The target is a NADAR domain-containing protein: MEKFTFFYRSQSPFSQWYPSVFIVDGVEFNCAEQYMMFKKAQLFGDEEAASKIMQAPTPREQKARGRSVRGFDQALWEANCRQFVYDGNYAKFTQNPNLLKHLLKTKGTTLVEASPTDTIWGVGLAETDARIRYRKSWRGTNWLGEILTRLREDAQQKEEQPS

The starting antibody Fv, numbered sequentially along each chain: VH: QVQLVQSGAEVKKPGSSVKVSCKASGGSLSRYYYSWVRQAPGQGLEWMGGIFLELDITNYAQKFQGRVTITADESTSTAYMELSSLRSEDTAVYYCARREVYGKILGINYWGRGTLVTVSS VL: DIQMTQSPSTLSASVGDRVTITCRASEGAIILLAWYQQKPGKAPKLLIYKASNLQSGVPSRFSGSRSGTEFTLTISSLQPDDFATYYCQQAQFDPPTFGGGTKVEIK

Co-folded model of the target and the binder:
């Protein structure tokens, strides 16, 4: 029977909003949301939005700046956004050993974002909803949970094969 | 401009508890990470734990896990640290300290003046 | 937990000397490394944040640098006001941890 690790919102280390400092290509980020929104602005060539995202201190402000990115194209975003989320979280967890330990402790489970409202990144159900325990009953695709589950597996392989 | 005003010095007996308060002037307590750091006489700084109300995060150093409780009251802008089962080696100055969580300066830039807690029989 | 090993524990110096204090992390790529100055009977004062950035109001004779897991605080020309105890701290991983301190004394 498939086992789940549920998480929701910014108090969880698995949340895009959880405070975490990491560096990608020489650029410093203060949470995974900031990375995602910065990559969104870059994808659409909006340098002003990219700069404002990097100056925004909170994930709420960073997300708001990301919503106003000019030249947005849904199909192009959907083709790239999961890779951006993977790359940001990879840097977040591999550069923050305490967070990586949290992730590795979920071994043998599928991570699930128990968001009652997000049907793309989460499952559209709160953790308190009994239907969340059955994948067939989910109301969302759980893209964040699936990405983090894969990231855990990738990180476990590197821990077992250090070079 | 921000001031962290701590409660006064205390003398305690072994086995008792102490609760130190830290009142923040000017602004919401919940937007900042509040830490408790102690310093025994002639010793270095030791982080005990911290609280960030906005994300409902409370963290404790492993050494104090089970003896320390950190809480906060947004309505009075006051953070609290309670240390139980006091021993003579808990004699120290206890600082409250504040940092930003997401801002540009992520070091502790505001410190209380400290509260001396003396544990003697 | 991340251990911060600070050296030396005590340093004797004269006004005008160049002073170097080191701090080494036990593991991890630490970005949020801070340096604090503490004088007797006072709370610590933030000098350096993110390893190399001077806090507002800190004299330019103070500098910080990083090489791998090793961090350095340098005072280019020691002044009378600089005789104090100095601490490093990482604040990136929970729990935040301090180095053991370096007391800078008059030679």

Every structure and outcome here is computed, with effects on binding inferred from modelled complexes and never measured.

## Round 1

We begin with heavy-chain p.Ile57Val and p.Val101Ile, plus light-chain p.Phe93Tyr. On the target, Ile57 grazes Tyr18, Val101 rests on Pro19, and Phe93 lies against Gln95, Asn96 and Pro97. The predicted call: worse. No reliable complex emerges, and we cannot single out a culprit. The starting design remains our reference, the best so far.

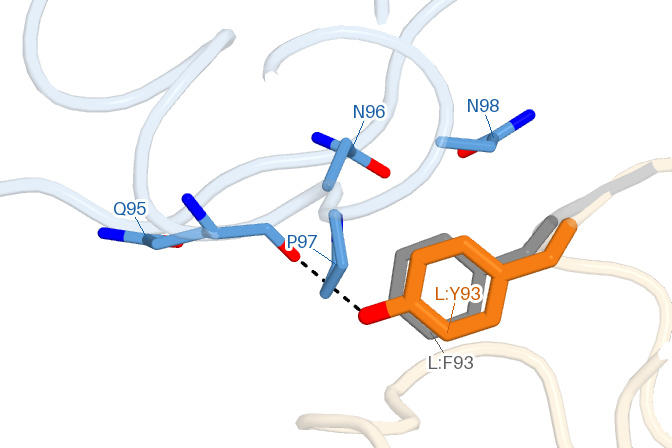
Light-chain p.Phe93Tyr with target Gln95, Asn96, Pro97 and Asn98; in close-ups, the old side chain is gray, the new one orange and the target blue. These views use one predicted model apiece and draw its polar contacts as dashes; the text goes by what most predictions agree on, which may be fewer bonds.

## Round 2

Next is heavy-chain p.Gly103Pro, at a CDR-H3 glycine that just brushes target Pro57. The binder with this replacement is predicted to underperform the reference, and its placement is uncertain. Glycine allows backbone angles that proline forbids, and the loop may need them.

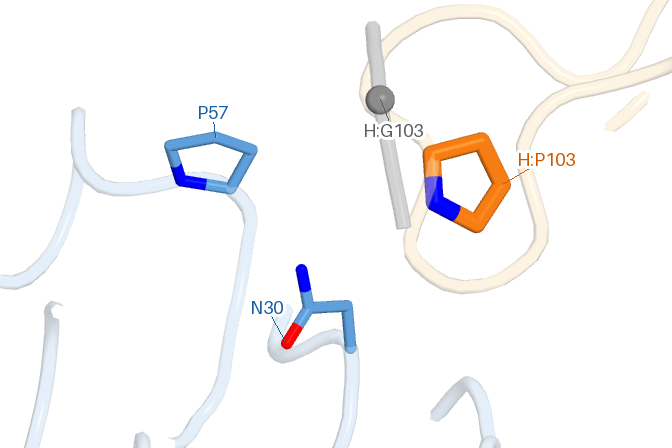
Heavy-chain p.Gly103Pro with target Asn30 and Pro57.

## Round 3

Let's talk about heavy-chain p.Gly103Tyr with light-chain p.Ile31Val. The glycine is the same one, beside target Pro57, while Ile31, in CDR-L1, covers target Val21, Phe22 and Ile23. The pair is predicted to hurt binding, and yields no dependable pose. Crowding at one site or lost hydrophobic contact at the other could be responsible.

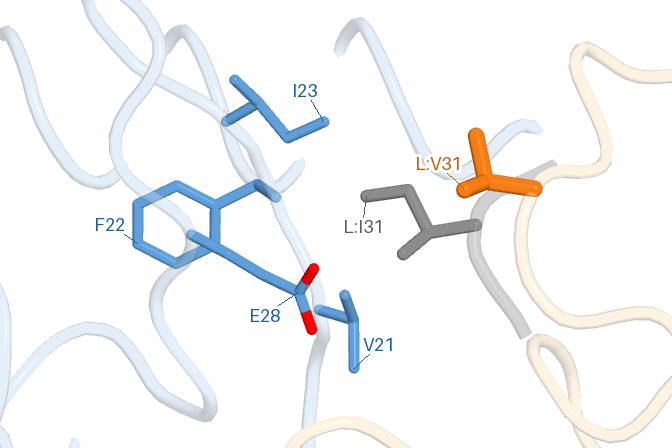
Light-chain p.Ile31Val with target Val21, Phe22, Ile23 and Glu28.

## Round 4

Now light-chain p.Ile31Ala comes alone, shortening the side chain that covers target Val21 through Ile23. The computed call: worse. The model cannot settle on a complex; presumably a methyl group is too small to cover that patch.

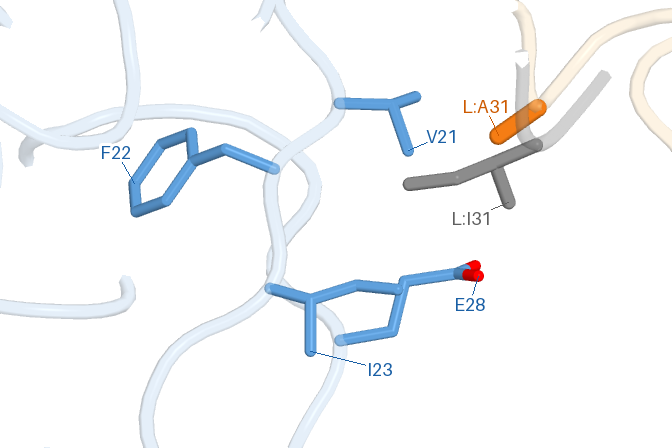
Light-chain p.Ile31Ala with target Val21, Phe22, Ile23 and Glu28.

## Round 5

One position back, light-chain p.Ile30Pro changes a residue with no lasting target contact. This binder is predicted to outbind the reference by a wide margin, and takes its place.

The proline makes no lasting contact either. But heavy-chain Ile57 now sits against target Tyr18, and light-chain Glu27 forms a salt bridge with target Lys101. The effect looks indirect: proline may hold CDR-L1 in a shape that suits the surface.

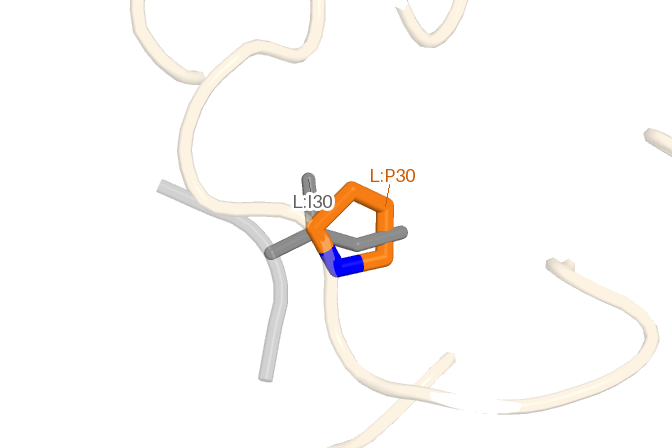
Light-chain p.Ile30Pro, with no target residue near enough to draw.

## Round 6

Consider light-chain p.Gln92His. This CDR-L3 glutamine hydrogen-bonds to target Asn96 and to the backbone of target Val21. The replacement is predicted to hurt binding badly. With no trustworthy pose, we can only suspect that a rigid ring fits poorly where an amide sat.

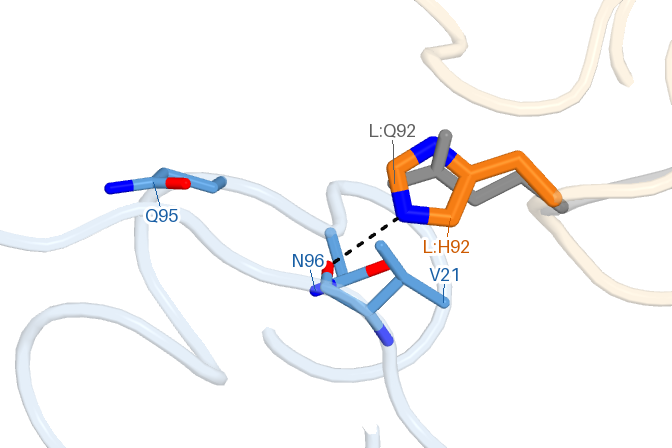
Light-chain p.Gln92His with target Val21, Gln95 and Asn96.

## Round 7

Here heavy-chain p.Tyr102Pro joins light-chain p.Phe93Asn. Tyr102, in CDR-H3, nestles against target Pro19, Asn30, Pro57, Thr58 and Pro59, and hydrogen-bonds to the backbone of Trp17 and, through its own backbone, to Asn30. Phe93 lies along target Asn96, Pro97 and Asn98. The predicted call: far worse.

Pro102 merely grazes target Pro57, and heavy-chain Ile57 and Val101 lose their packing. Asn93 gives up target Pro97 but hydrogen-bonds to the backbone of Asn98. New contacts, including a salt bridge from heavy-chain Arg31 to target Glu61, apparently cannot make up for removing both aromatic rings.

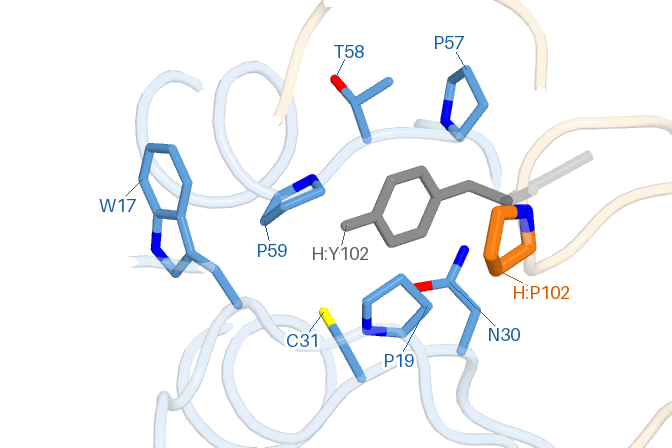
Heavy-chain p.Tyr102Pro with target residues including Trp17, Pro19, Asn30 and Pro59.

## Round 8

Tryptophan enters both chains, as heavy-chain p.Arg31Trp and light-chain p.Ile31Trp. The arginine only skims target Thr58; the isoleucine covers target Val21 through Ile23. This binder is predicted to fall far short of the reference. It has no convincing placement, and either bulky ring might be in the way.

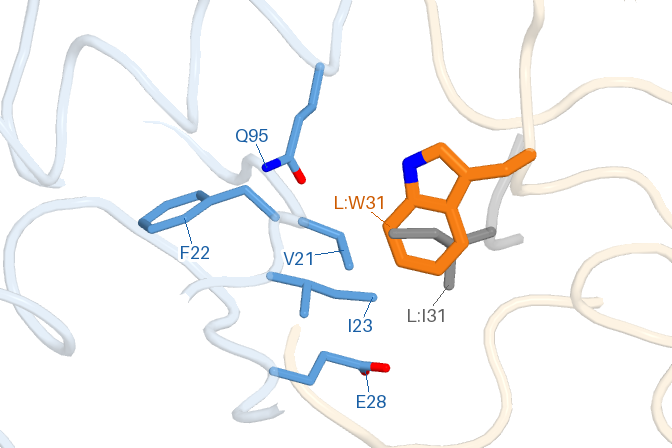
Light-chain p.Ile31Trp with target Val21, Phe22, Ile23, Glu28 and Gln95.

## Round 9

Let's look at heavy-chain p.Ile57Val by itself, in CDR-H2, where the isoleucine leans on target Tyr18. It is predicted to hurt binding.

Valine leaves Tyr18 and only brushes target Gln11. Heavy-chain Leu55 picks up Gln11, but light-chain Glu27 loses its salt bridge and light-chain Phe93 loses target Asn98. Isoleucine's extra carbon seems to help seat the whole antibody.

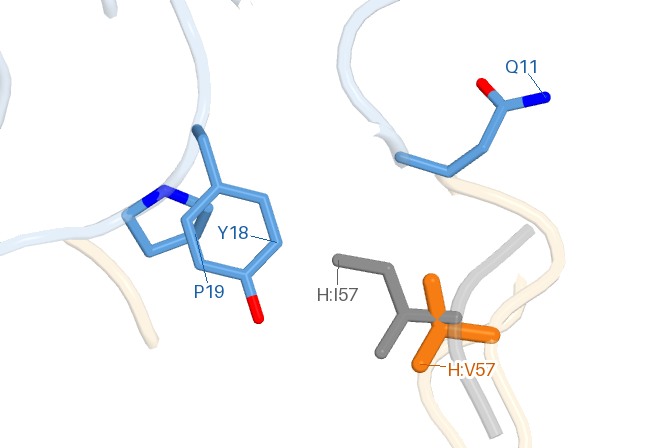
Heavy-chain p.Ile57Val with target Gln11, Tyr18 and Pro19.

## Round 10

Heavy-chain p.Tyr102Asp replaces the ring lodged among target Pro19, Pro57 and Pro59. The computed call: far worse. The antibody docks differently, with the aspartate just reaching target Gln55. A short, charged side chain is probably a poor partner for those nonpolar prolines.

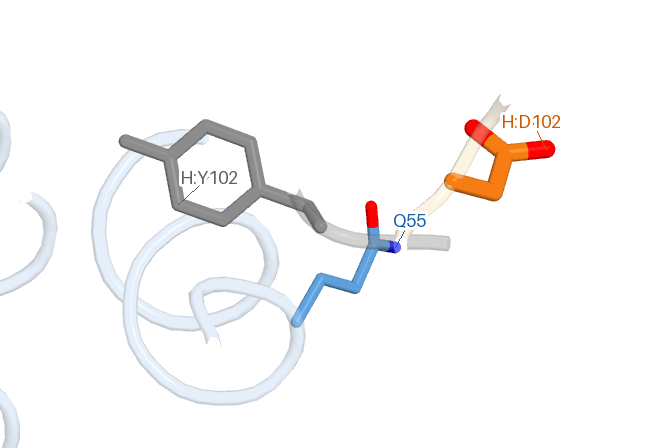
Heavy-chain p.Tyr102Asp with target Gln55, the old binder laid onto the new pose.

## Round 11

Heavy-chain p.Tyr102Gln puts a longer, neutral side chain where tyrosine meets those prolines and bonds to target Trp17. This binder is predicted to trail the reference by far, and no reliable complex forms. Glutamine can hydrogen-bond, so the missing ingredient is likely the broad aromatic face.

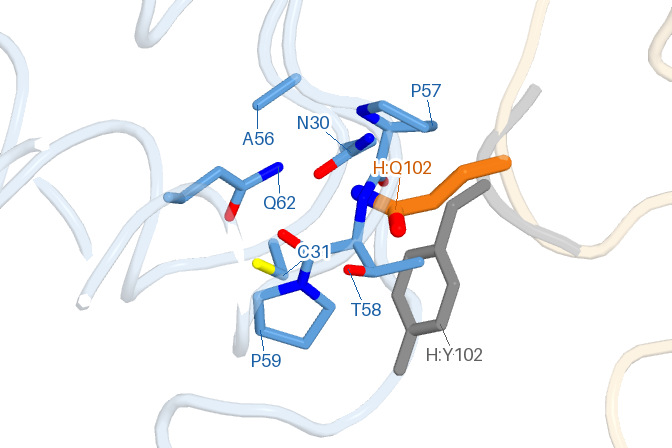
Heavy-chain p.Tyr102Gln, laid onto the earlier design's pose, with target residues including Asn30, Pro57, Thr58 and Pro59.

## Round 12

Let's talk about heavy-chain p.Tyr102Phe, which keeps the ring and removes the hydroxyl that reaches the backbone of target Trp17. It is predicted to help binding, and becomes the reference.

The hydrogen bonds to target Trp17 and Asn30 disappear, yet the ring keeps all its packing partners. Elsewhere, the backbone of heavy-chain Leu55 bonds to target Ser10, and light-chain Glu27 meets target Pro97. Aromatic rings stack well against prolines, which seems to matter more here than the hydroxyl.

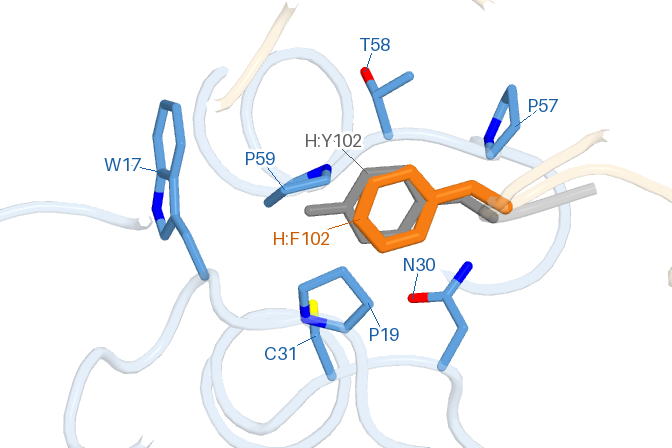
Heavy-chain p.Tyr102Phe with target residues including Trp17, Pro19, Asn30 and Pro59.

## Round 13

Now heavy-chain p.Phe102Tyr comes with heavy-chain p.Ile108Phe and light-chain p.Gln92Asn. Phe102 sits among the target's prolines, Ile108 has no persistent target contact, and Gln92 bonds to target Val21 and Asn96. The predicted call: better, and all three enter the reference.

Tyr102 regains its hydrogen bonds, Phe108 stays clear of the target, and Asn92 only grazes Asn96. Light-chain Phe93 trades target Asn96 for Tyr18 and Pro19, as heavy-chain Leu55 and Ile57 release Pro19, and light-chain Ile2 reaches target Pro97. This repacking may explain the gain, but no single replacement can claim it.

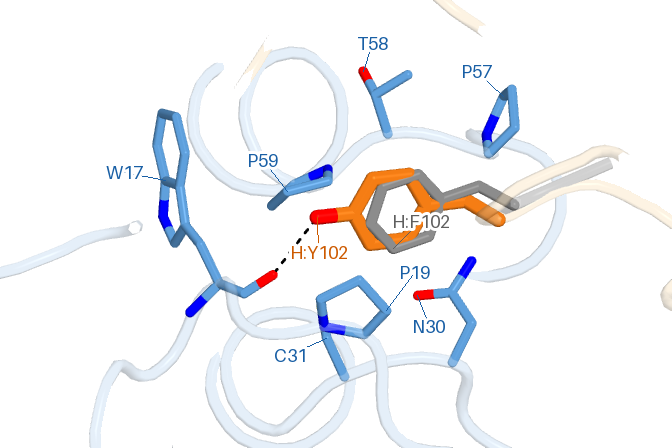
Heavy-chain p.Phe102Tyr with target residues including Trp17, Pro19, Asn30 and Pro59.

## Round 14

We combine heavy-chain p.Leu55Tyr with light-chain p.Ile31Thr and p.Asp94Glu. On the target, Leu55 rests on Ser10, Ile31 covers Val21 through Ile23, and Asp94 lightly touches Tyr18 and Asn98. This binder is predicted to underperform the reference.

Tyr55 keeps Ser10, and Glu94 hydrogen-bonds to target Tyr18, Asn98 and His102. Thr31, however, scarcely reaches Val21. Uncovering that patch is a plausible cause, in line with round 4, though it is not isolated here.

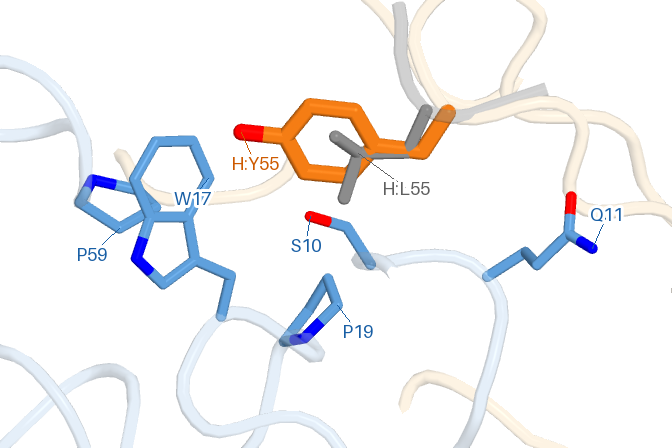
Heavy-chain p.Leu55Tyr with target Ser10, Gln11, Trp17, Pro19 and Pro59.

## Round 15

Let's turn to heavy-chain p.Tyr102Phe with light-chain p.Pro95Val. The tyrosine has its familiar contacts around target Pro19 and Asn30, and the CDR-L3 proline skims target Asn98. The pair is predicted to help binding, and both join the reference.

Phe102 loses the Trp17 bond but keeps its packing and its backbone bond to Asn30. Val95 still only skims Asn98, while neighbouring light-chain Asp94 now hydrogen-bonds to it and contacts target Leu99. Heavy-chain Leu55 recovers target Pro19. Valine may let the loop adjust, though phenylalanine alone improved the prediction in round 12.

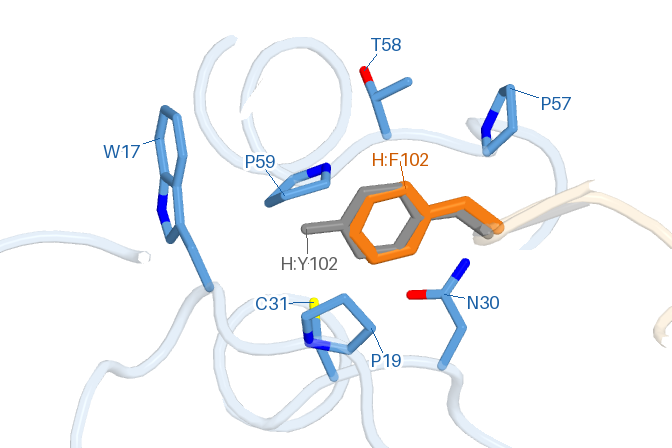
Heavy-chain p.Tyr102Phe with target residues including Pro19, Asn30, Pro57 and Pro59.

## Round 16

Take light-chain p.Ala29Ser, p.Pro30Val and p.Asp94Glu together. Ala29 and Pro30 make no sustained target contact; Asp94 bonds to target Asn98 and touches Leu99. The computed call: no real difference, so the reference stands.

Ser29 meets target Gln95, Val30 stays out of contact, and Glu94 keeps Asn98 while exchanging Leu99 for a bond to target His102. Light-chain Asn92 also bonds to Asn98, but light-chain Ile31 slips off target Phe22 and Ile23. Gains and losses may simply cancel.

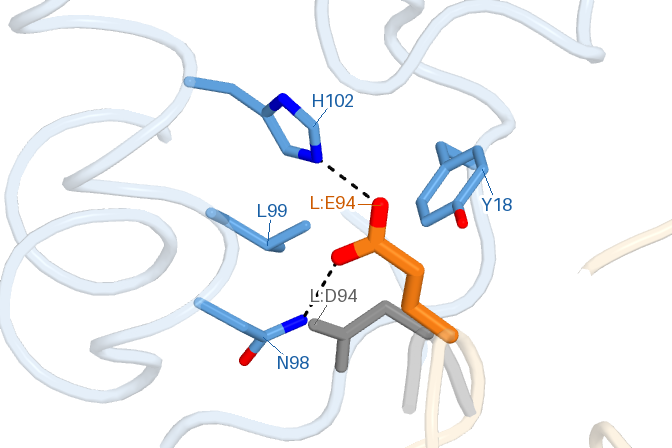
Light-chain p.Asp94Glu with target Tyr18, Asn98, Leu99 and His102.

## What this target wants

The best design is that of round 15, with a confidently modelled interface and predicted binding far better than at the start. It carries heavy-chain p.Tyr102Phe and p.Ile108Phe, and light-chain p.Ile30Pro, p.Gln92Asn and p.Pro95Val.

Its sequence: VH: QVQLVQSGAEVKKPGSSVKVSCKASGGSLSRYYYSWVRQAPGQGLEWMGGIFLELDITNYAQKFQGRVTITADESTSTAYMELSSLRSEDTAVYYCARREVFGKILGFNYWGRGTLVTVSS VL: DIQMTQSPSTLSASVGDRVTITCRASEGAPILLAWYQQKPGKAPKLLIYKASNLQSGVPSRFSGSRSGTEFTLTISSLQPDDFATYYCQQANFDVPTFGGGTKVEIK

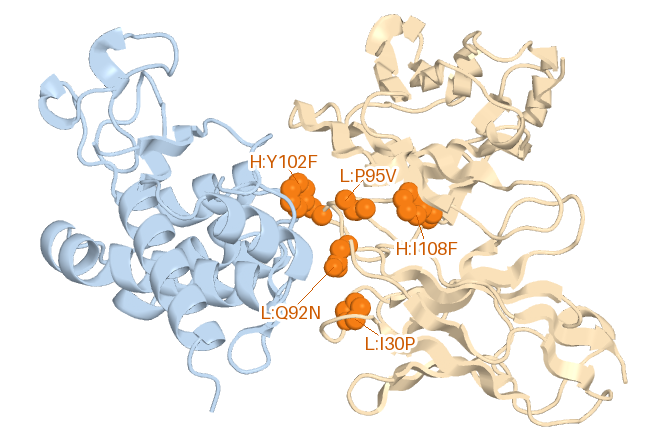
The final complex, with the target pale blue, the binder pale orange and side chains that differ from the start as orange spheres.

The predictions favor an aromatic ring at heavy-chain 102, preferably phenylalanine, against target Pro19 and Pro57 through Pro59. Around target Ser10, Tyr18 and Pro19, they favor hydrophobic side chains: heavy-chain Leu55, Ile57 and Val101, and light-chain Phe93. Light-chain Ile31 suits target Val21 through Ile23, assisted by Leu32, and proline at light-chain 30 appears to help without touching the target. Acidic and basic partners complete the modelled interface, with light-chain Glu27, Lys50 and Asp94 pairing with target Lys101, Glu28 and Asn98, respectively.

The same predictions argue against a non-aromatic residue at heavy-chain 102, proline at heavy-chain 103, histidine at light-chain 92, and shortening the isoleucine at heavy-chain 57 or light-chain 31. Here, they favor keeping that close nonpolar packing over adding hydrogen bonds.